Editing a nanobody against a NIPSNAP domain-containing protein

Target, a NIPSNAP domain-containing protein from Pseudomonadota: MIIEQRTYTVKPGAVPAYLDFYMREAMEVQKRHLPNMIGYFSTEFGTLNQIIHMWGYADLDERARCRAELYADPAWQTAVKKLLEMIEVMESKILVPAPFSPIQ

Starting nanobody, numbered sequentially along its chain: QVQLQESGGGLVQPGGSLRLSCAASGTTLSEHANGWYRQAPGKERELVASINEDDYTVYAESVEGRFTISRDNVKNTLYLQMNSLKPEDTAMYYCRDRSHRSWGQGTQVTVSS

Backbone model:
Amino acid sequence: MIIEQRTYTVKPGAVPAYLDFYMREAMEVQKRHLPNMIGYFSTEFGTLNQIIHMWGYADLDERARCRAELYADPAWQTAVKKLLEMIEVMESKILVPAPFSPIQ
Amino acid sequence: QVQLQESGGGLVQPGGSLRLSCAASGTTLSEHANGWYRQAPGKERELVASINEDDYTVYAESVEGRFTISRDNVKNTLYLQMNSLKPEDTAMYYCRDRSHRSWGQGTQVTVSS
């Protein structure tokens, strides 16, 4: 399994609004198409106003297929417009679990 | 570091077309989400179009079907093709690589007869 970690920096003070909107309008649509939400977090200390979320895939081909299906869904197109308005910085990393990691 | 240079704005009549360019240095646009934003006088800056690292695009409803975002990975340049321009498209247009927070100076688009 590979893990994609996405880190978003949102506008100052926007984390509660982002998470509320995500829960109500985006989460079920995204989970319909993406197979494995590992976690969805916001920062309490350190670099503030960040959302950090992680998704598992078998490989990069599965990631590509799942994300293509996601972006073809009109409900996702509607939801992601609103999310993108709140997001200032976006980063993504593909992670490979170490042999001793409890998540494999 | 990251430098973004917008160009291609100008004065155009309603129904006309313009193509905006954004040359990037200090970043690789294909590795990040990028976007075009605009700010009309007295209004907040708004997202116009976005393209992500997988080349999926999202458009504001006001421009969907008329504007097209694209990226040339060889030239490291972001584009906005604007067709069927309307007076309400008049604004300062900015590009952004979402790996950083800074904004460029923008390019002015003015649509009037």

All structures and binding changes here come from a model's predictions for each variant, and none is measured.

1. What does D54G, in the nanobody's CDR2, do to the starting design? Prediction: affinity falls. Asp54 forms salt bridges with the target's helical Arg63 and Arg67, whereas glycine makes no steady contact. The binder's Tyr59 also loses its backbone hydrogen bond to target Lys81, and its Arg96 stops packing on target Glu88. Removing the counter-charge to two arginines probably loosens the wider interface. The start remains the running best.

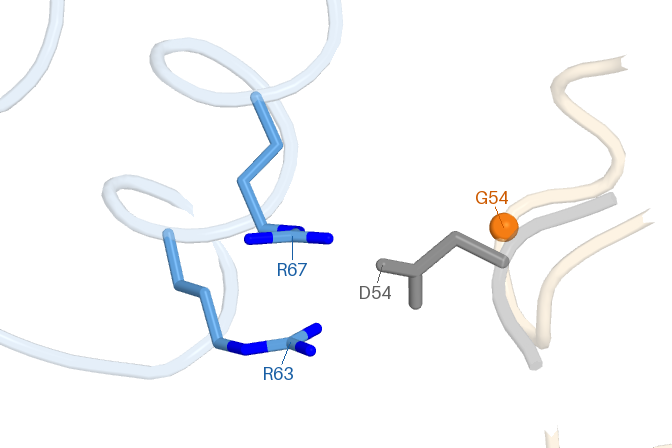
D54G near target Arg63 and Arg67, with the old side chain gray, the new one orange and target residues blue. Only one of the repeated predictions is pictured each time, with dashes for its possible hydrogen bonds; only those that persist from model to model count as bonds in the text.

2. How do E53G and Y56I fare together in CDR2? Prediction: they are severely damaging. Binder Glu53 normally pairs with target Arg6, despite lying near the like-charged Glu4. Binder Tyr56 rests on the target's Arg67, Ala68 and Tyr71 and hydrogen-bonds to the Ala68 backbone. The variant has no reliable placement, so neither edit can be singled out.

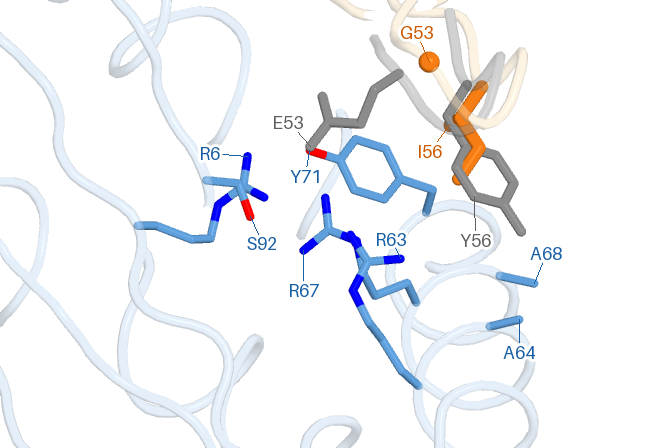
E53G and Y56I, with target residues including Arg6, Arg67, Ala68 and Tyr71.

3. What follows from N52D and D54N, which shift a negative charge along CDR2? Prediction: the pair destabilizes the complex. Binder position 52 only grazes target Arg67 and Tyr71 with either residue, while neutral Asn54 gives up both salt bridges. The binder also loses Tyr56's packing on target Arg67 and Tyr59's bond to target Lys81. An acid at 52 apparently cannot stand in for one at 54.

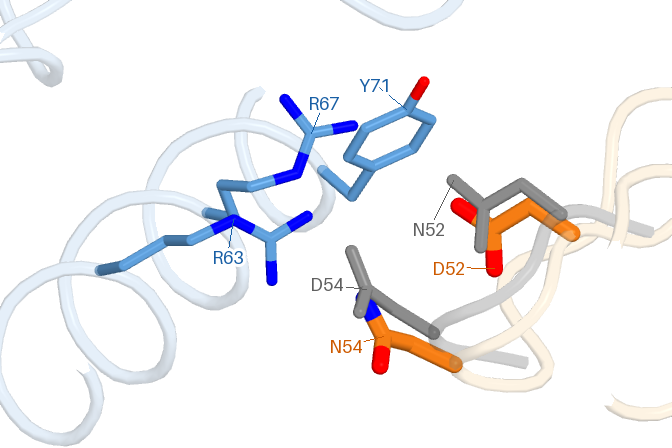
N52D and D54N beside target Arg63, Arg67 and Tyr71.

4. What happens with H100Q and R101P in CDR3? Prediction: affinity rises. Binder position 100 only brushes the target's strand residues Glu88 and Val89, before and after. Pro101 gives up arginine's salt bridge to Glu88 and most of its contact with Val89, and binder Arg96 stops packing on Glu88. These losses do not explain the gain. Proline may stiffen the loop helpfully, but neither edit is tested alone. Both enter the running best.

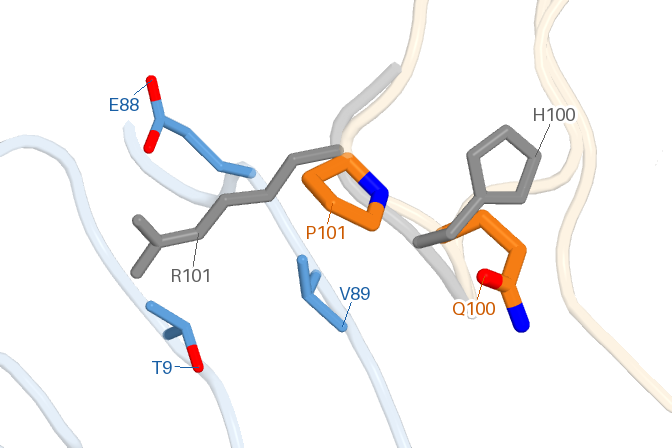
H100Q and R101P with target Thr9, Glu88 and Val89.

5. How does the running best respond to S99M in CDR3? Prediction: affinity drops sharply. Binder Ser99 has only slight contact with target Val89 and Met90, and the methionine variant finds no convincing position on the target. So little contact cannot account for the loss, though a longer side chain may crowd the strand or reshape the loop.

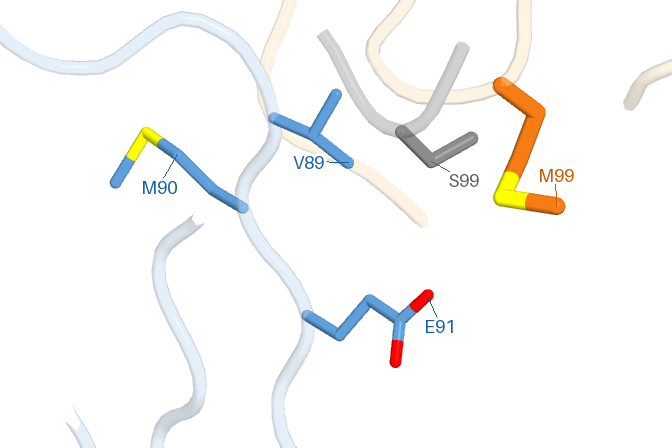
S99M overlaid on the earlier design's pose, with target Val89, Met90 and Glu91.

6. What is the effect of D54Y in CDR2? Prediction: it greatly destabilizes the complex. Tyrosine removes the charge that pairs with target Arg63 and Arg67, and no dependable binding arrangement emerges. Since glycine also removes that charge at a smaller cost, the ring's bulk may add a second penalty.

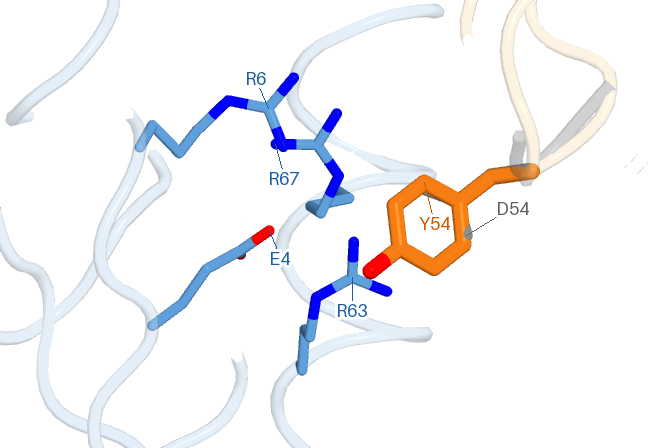
D54Y overlaid on the earlier design's pose, with target Glu4, Arg6, Arg63 and Arg67.

7. How does V58R, further along CDR2, turn out? Prediction: it is highly damaging. Binder Val58 nestles against the target's helical Val80, Lys81 and Leu84. With arginine, the model cannot settle on a complex. A long, positive side chain probably suits neither this largely nonpolar patch nor the nearby lysine.

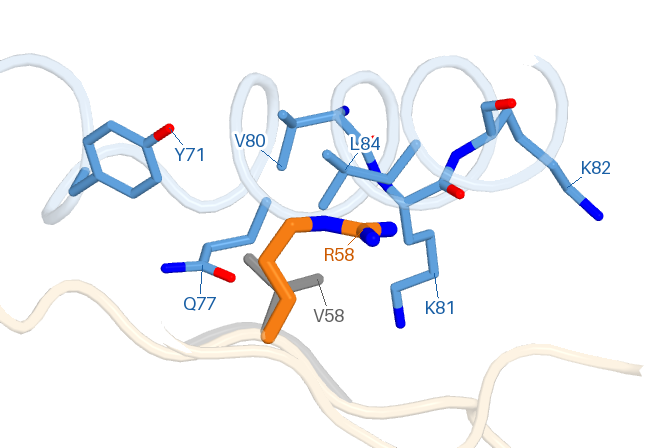
V58R overlaid on the earlier design's pose, with target residues including Val80, Lys81 and Leu84.

8. What do N52H and D54R do in CDR2? Prediction: affinity falls steeply. Binder Asn52 has little contact to lose, but Arg54 puts a positive charge where aspartate pairs with target Arg63 and Arg67. The variant's placement is uncertain. Repulsion is a likely cause, though histidine may contribute.

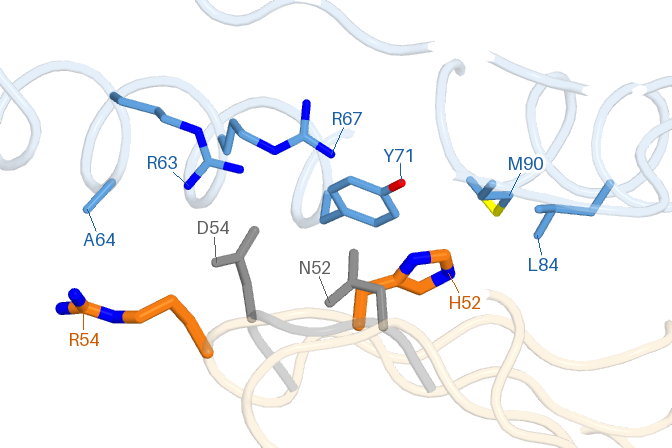
N52H and D54R, with target residues including Arg63, Arg67 and Tyr71.

9. What comes of T57S in CDR2 with R96M in CDR3? Prediction: the complex is strongly destabilized. Binder Thr57 only skims target Gln77, while Arg96 hydrogen-bonds to the backbone of target Glu88. Methionine's side chain cannot supply that bond, which may be why no trustworthy arrangement appears, but the edits are not separated.

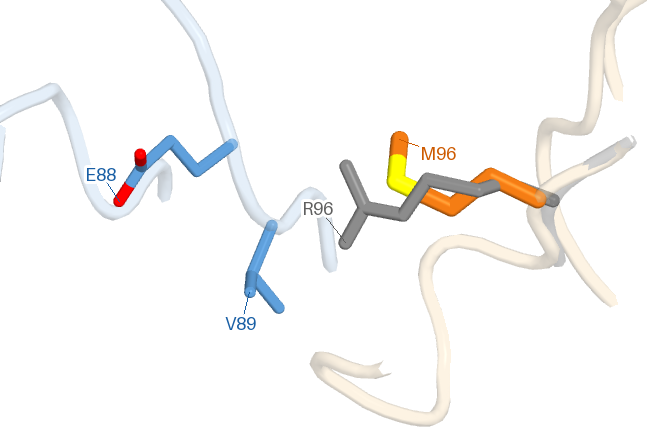
R96M overlaid on the earlier design's pose, with target Glu88 and Val89.

10. How do the CDR2 neighbours Y56P and T57N fare? Prediction: they do heavy damage. The model cannot place this variant with confidence. Proline removes the binder's ring from the helix bearing target Arg67, Ala68 and Tyr71, and may distort the nanobody's backbone. Asparagine's share in the loss is unknown.

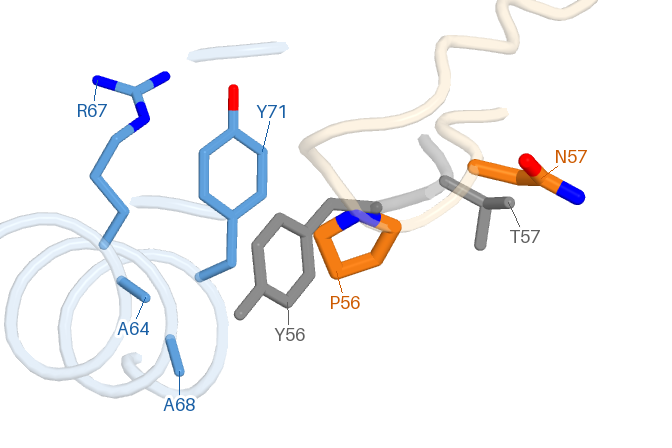
Y56P and T57N with target Ala64, Arg67, Ala68 and Tyr71.

11. What happens when D54Y is combined with Y56F? Prediction: affinity is far lower. The binder loses the acid facing target Arg63 and Arg67 and the hydroxyl near target Ala68, and has no well-defined placement. D54Y alone does similar harm in step 6, so this says little about phenylalanine.

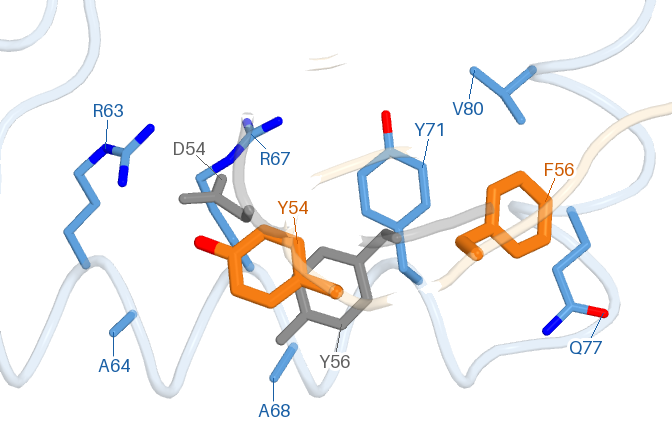
D54Y and Y56F, with target residues including Arg63, Arg67, Ala68 and Tyr71.

12. And what about Y56F with T57K? Prediction: the pair is tolerated, leaving affinity about the same. Binder Phe56 still lies against target Arg67, Ala68 and Tyr71 without the hydrogen bond to Ala68, and Lys57, like threonine, hardly reaches target Gln77. This suggests that packing matters more than the hydroxyl at 56. The running best is unchanged.

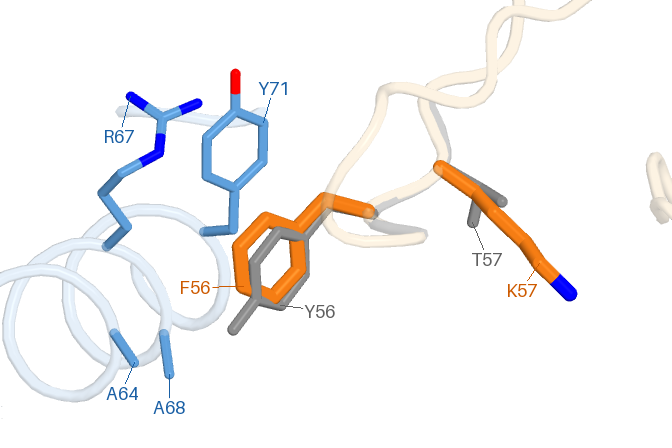
Y56F and T57K with target Ala64, Arg67, Ala68 and Tyr71.

13. What results from Y56R and Y59H in CDR2? Prediction: affinity declines. Binder His59 keeps the bond to target Lys81, which uses the nanobody's backbone. Arg56 still meets target Ala68 and Tyr71 but loses the Arg67 packing and the Ala68 hydrogen bond. A positive charge beside Arg67 is the likelier culprit, although it is not isolated.

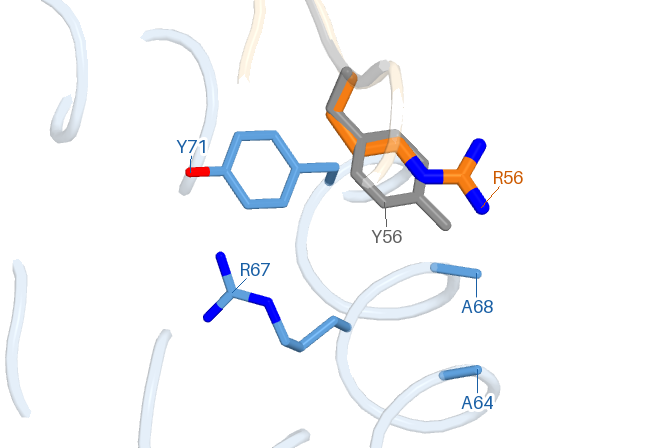
Y56R with target Ala64, Arg67, Ala68 and Tyr71.

14. How does Y56L perform on its own? Prediction: it stabilizes the complex. Binder Leu56 keeps the packing on target Arg67, Ala68 and Tyr71 while dropping the hydrogen bond. The binder also gains a backbone hydrogen bond from Thr57 to target Gln77, Val58 packing on target Tyr71, and renewed Arg96 packing on target Glu88. The smaller side chain may let CDR2 sit closer to the helices. Y56L joins the running best.

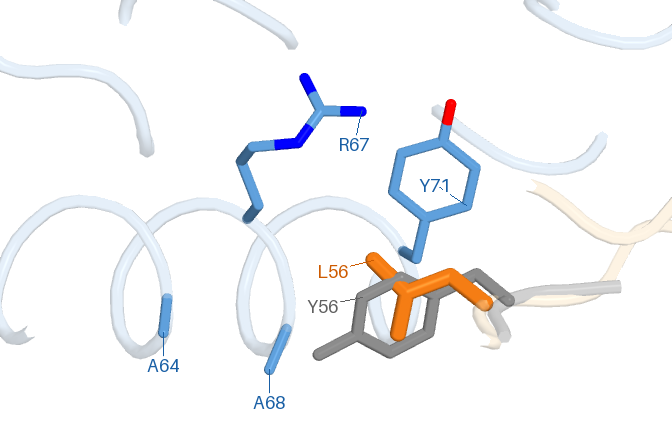
Y56L with target Ala64, Arg67, Ala68 and Tyr71.

15. What do L56I in CDR2 and R98Y in CDR3 bring? Prediction: they are damaging. Binder Ile56 packs only on target Tyr71, perhaps because it branches nearer the backbone. Tyr98 retains arginine's contacts with target Met90 and its bond to the Leu84 backbone, but packs on Ile87 instead of hydrogen-bonding to it. The binder's framework gains contacts, Tyr37 with the target's Leu84 backbone and Leu47 with target Lys81 and Glu85. These apparently do not offset the losses, which include binder Thr57's bond to target Gln77 and binder Val58's packing on target Leu84. Either edit could be responsible.

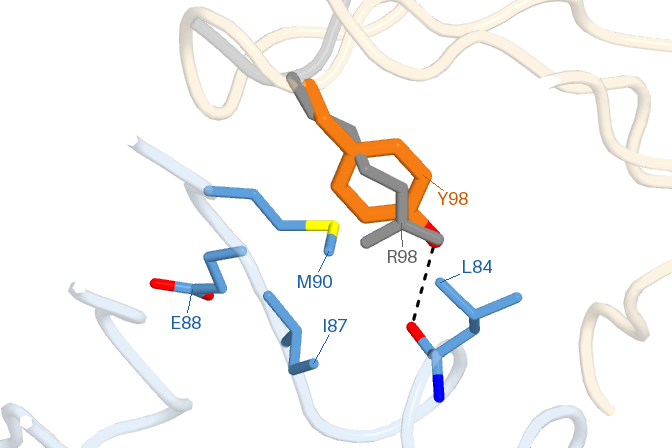
R98Y with target Leu84, Ile87, Glu88 and Met90.

16. What is the effect of A33D in CDR1 with S50T in CDR2? Prediction: they are advantageous. Binder Asp33 packs on target Met90, which alanine scarcely reaches, while position 50 stays in only light contact with target Leu84. The binder's Arg96, Arg98 and Pro101 lose packing on target Glu88, Met90 and Val89, respectively. This exchange does not clearly explain the gain, and neither edit can claim it alone. Both are kept.

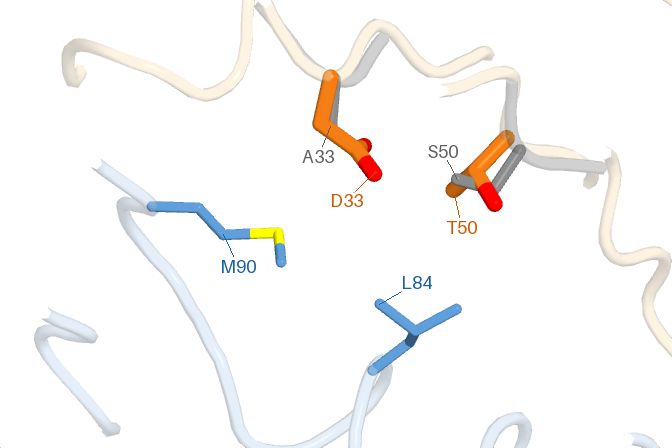
A33D and S50T with target Leu84 and Met90.

The best design overall carries A33D, S50T, Y56L, H100Q and R101P. Its interface is modelled with confidence, and its predicted affinity is far above the start's.

Final nanobody: QVQLQESGGGLVQPGGSLRLSCAASGTTLSEHDNGWYRQAPGKERELVATINEDDLTVYAESVEGRFTISRDNVKNTLYLQMNSLKPEDTAMYYCRDRSQPSWGQGTQVTVSS

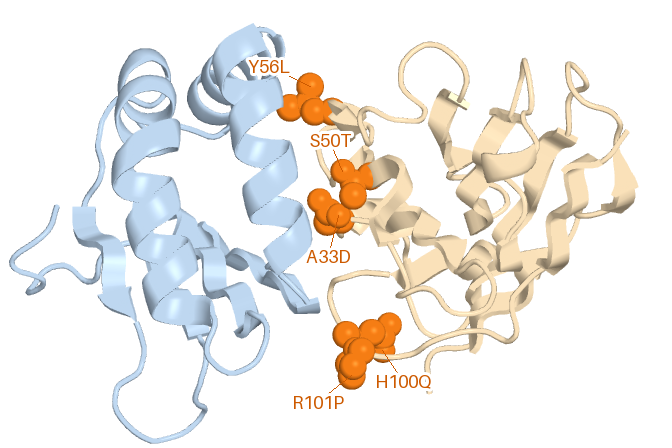
The whole final complex, with the target pale blue, the binder pale orange and side chains that differ from the start as orange spheres.

Against this target, the predictions favor an acidic CDR2 tip. Binder Asp54 pairs with target Arg63 and Arg67, and every variant replacing it is predicted to bind less well. Binder Glu53 pairs with target Arg6 and, in the final design, Arg63.

Along the target's helices, the predictions favor modest nonpolar side chains: binder Leu56 against Arg67, Ala68 and Tyr71, and binder Val58 against Tyr71, Val80, Lys81 and Leu84. In the framework, Leu47 adds packing on target Leu84, and Glu64 pairs with target Lys81.

Around the target's strand, the favored design keeps hydrogen-bond donors: binder Arg96 to the Glu88 backbone, and binder Arg98 to the Ile87 backbone, with a main-chain bond to Met90. The salt bridge from binder position 101 appears dispensable. Asp33 with Thr50, and Gln100 with Pro101, are supported only as pairs.

The predictions argue against tyrosine at binder position 54, arginine at 58 and methionine at 99. With less certainty, because the edits come in pairs, they also disfavor arginine at 54 or 56, proline or isoleucine at 56, and replacing Glu53, Arg96 or Arg98.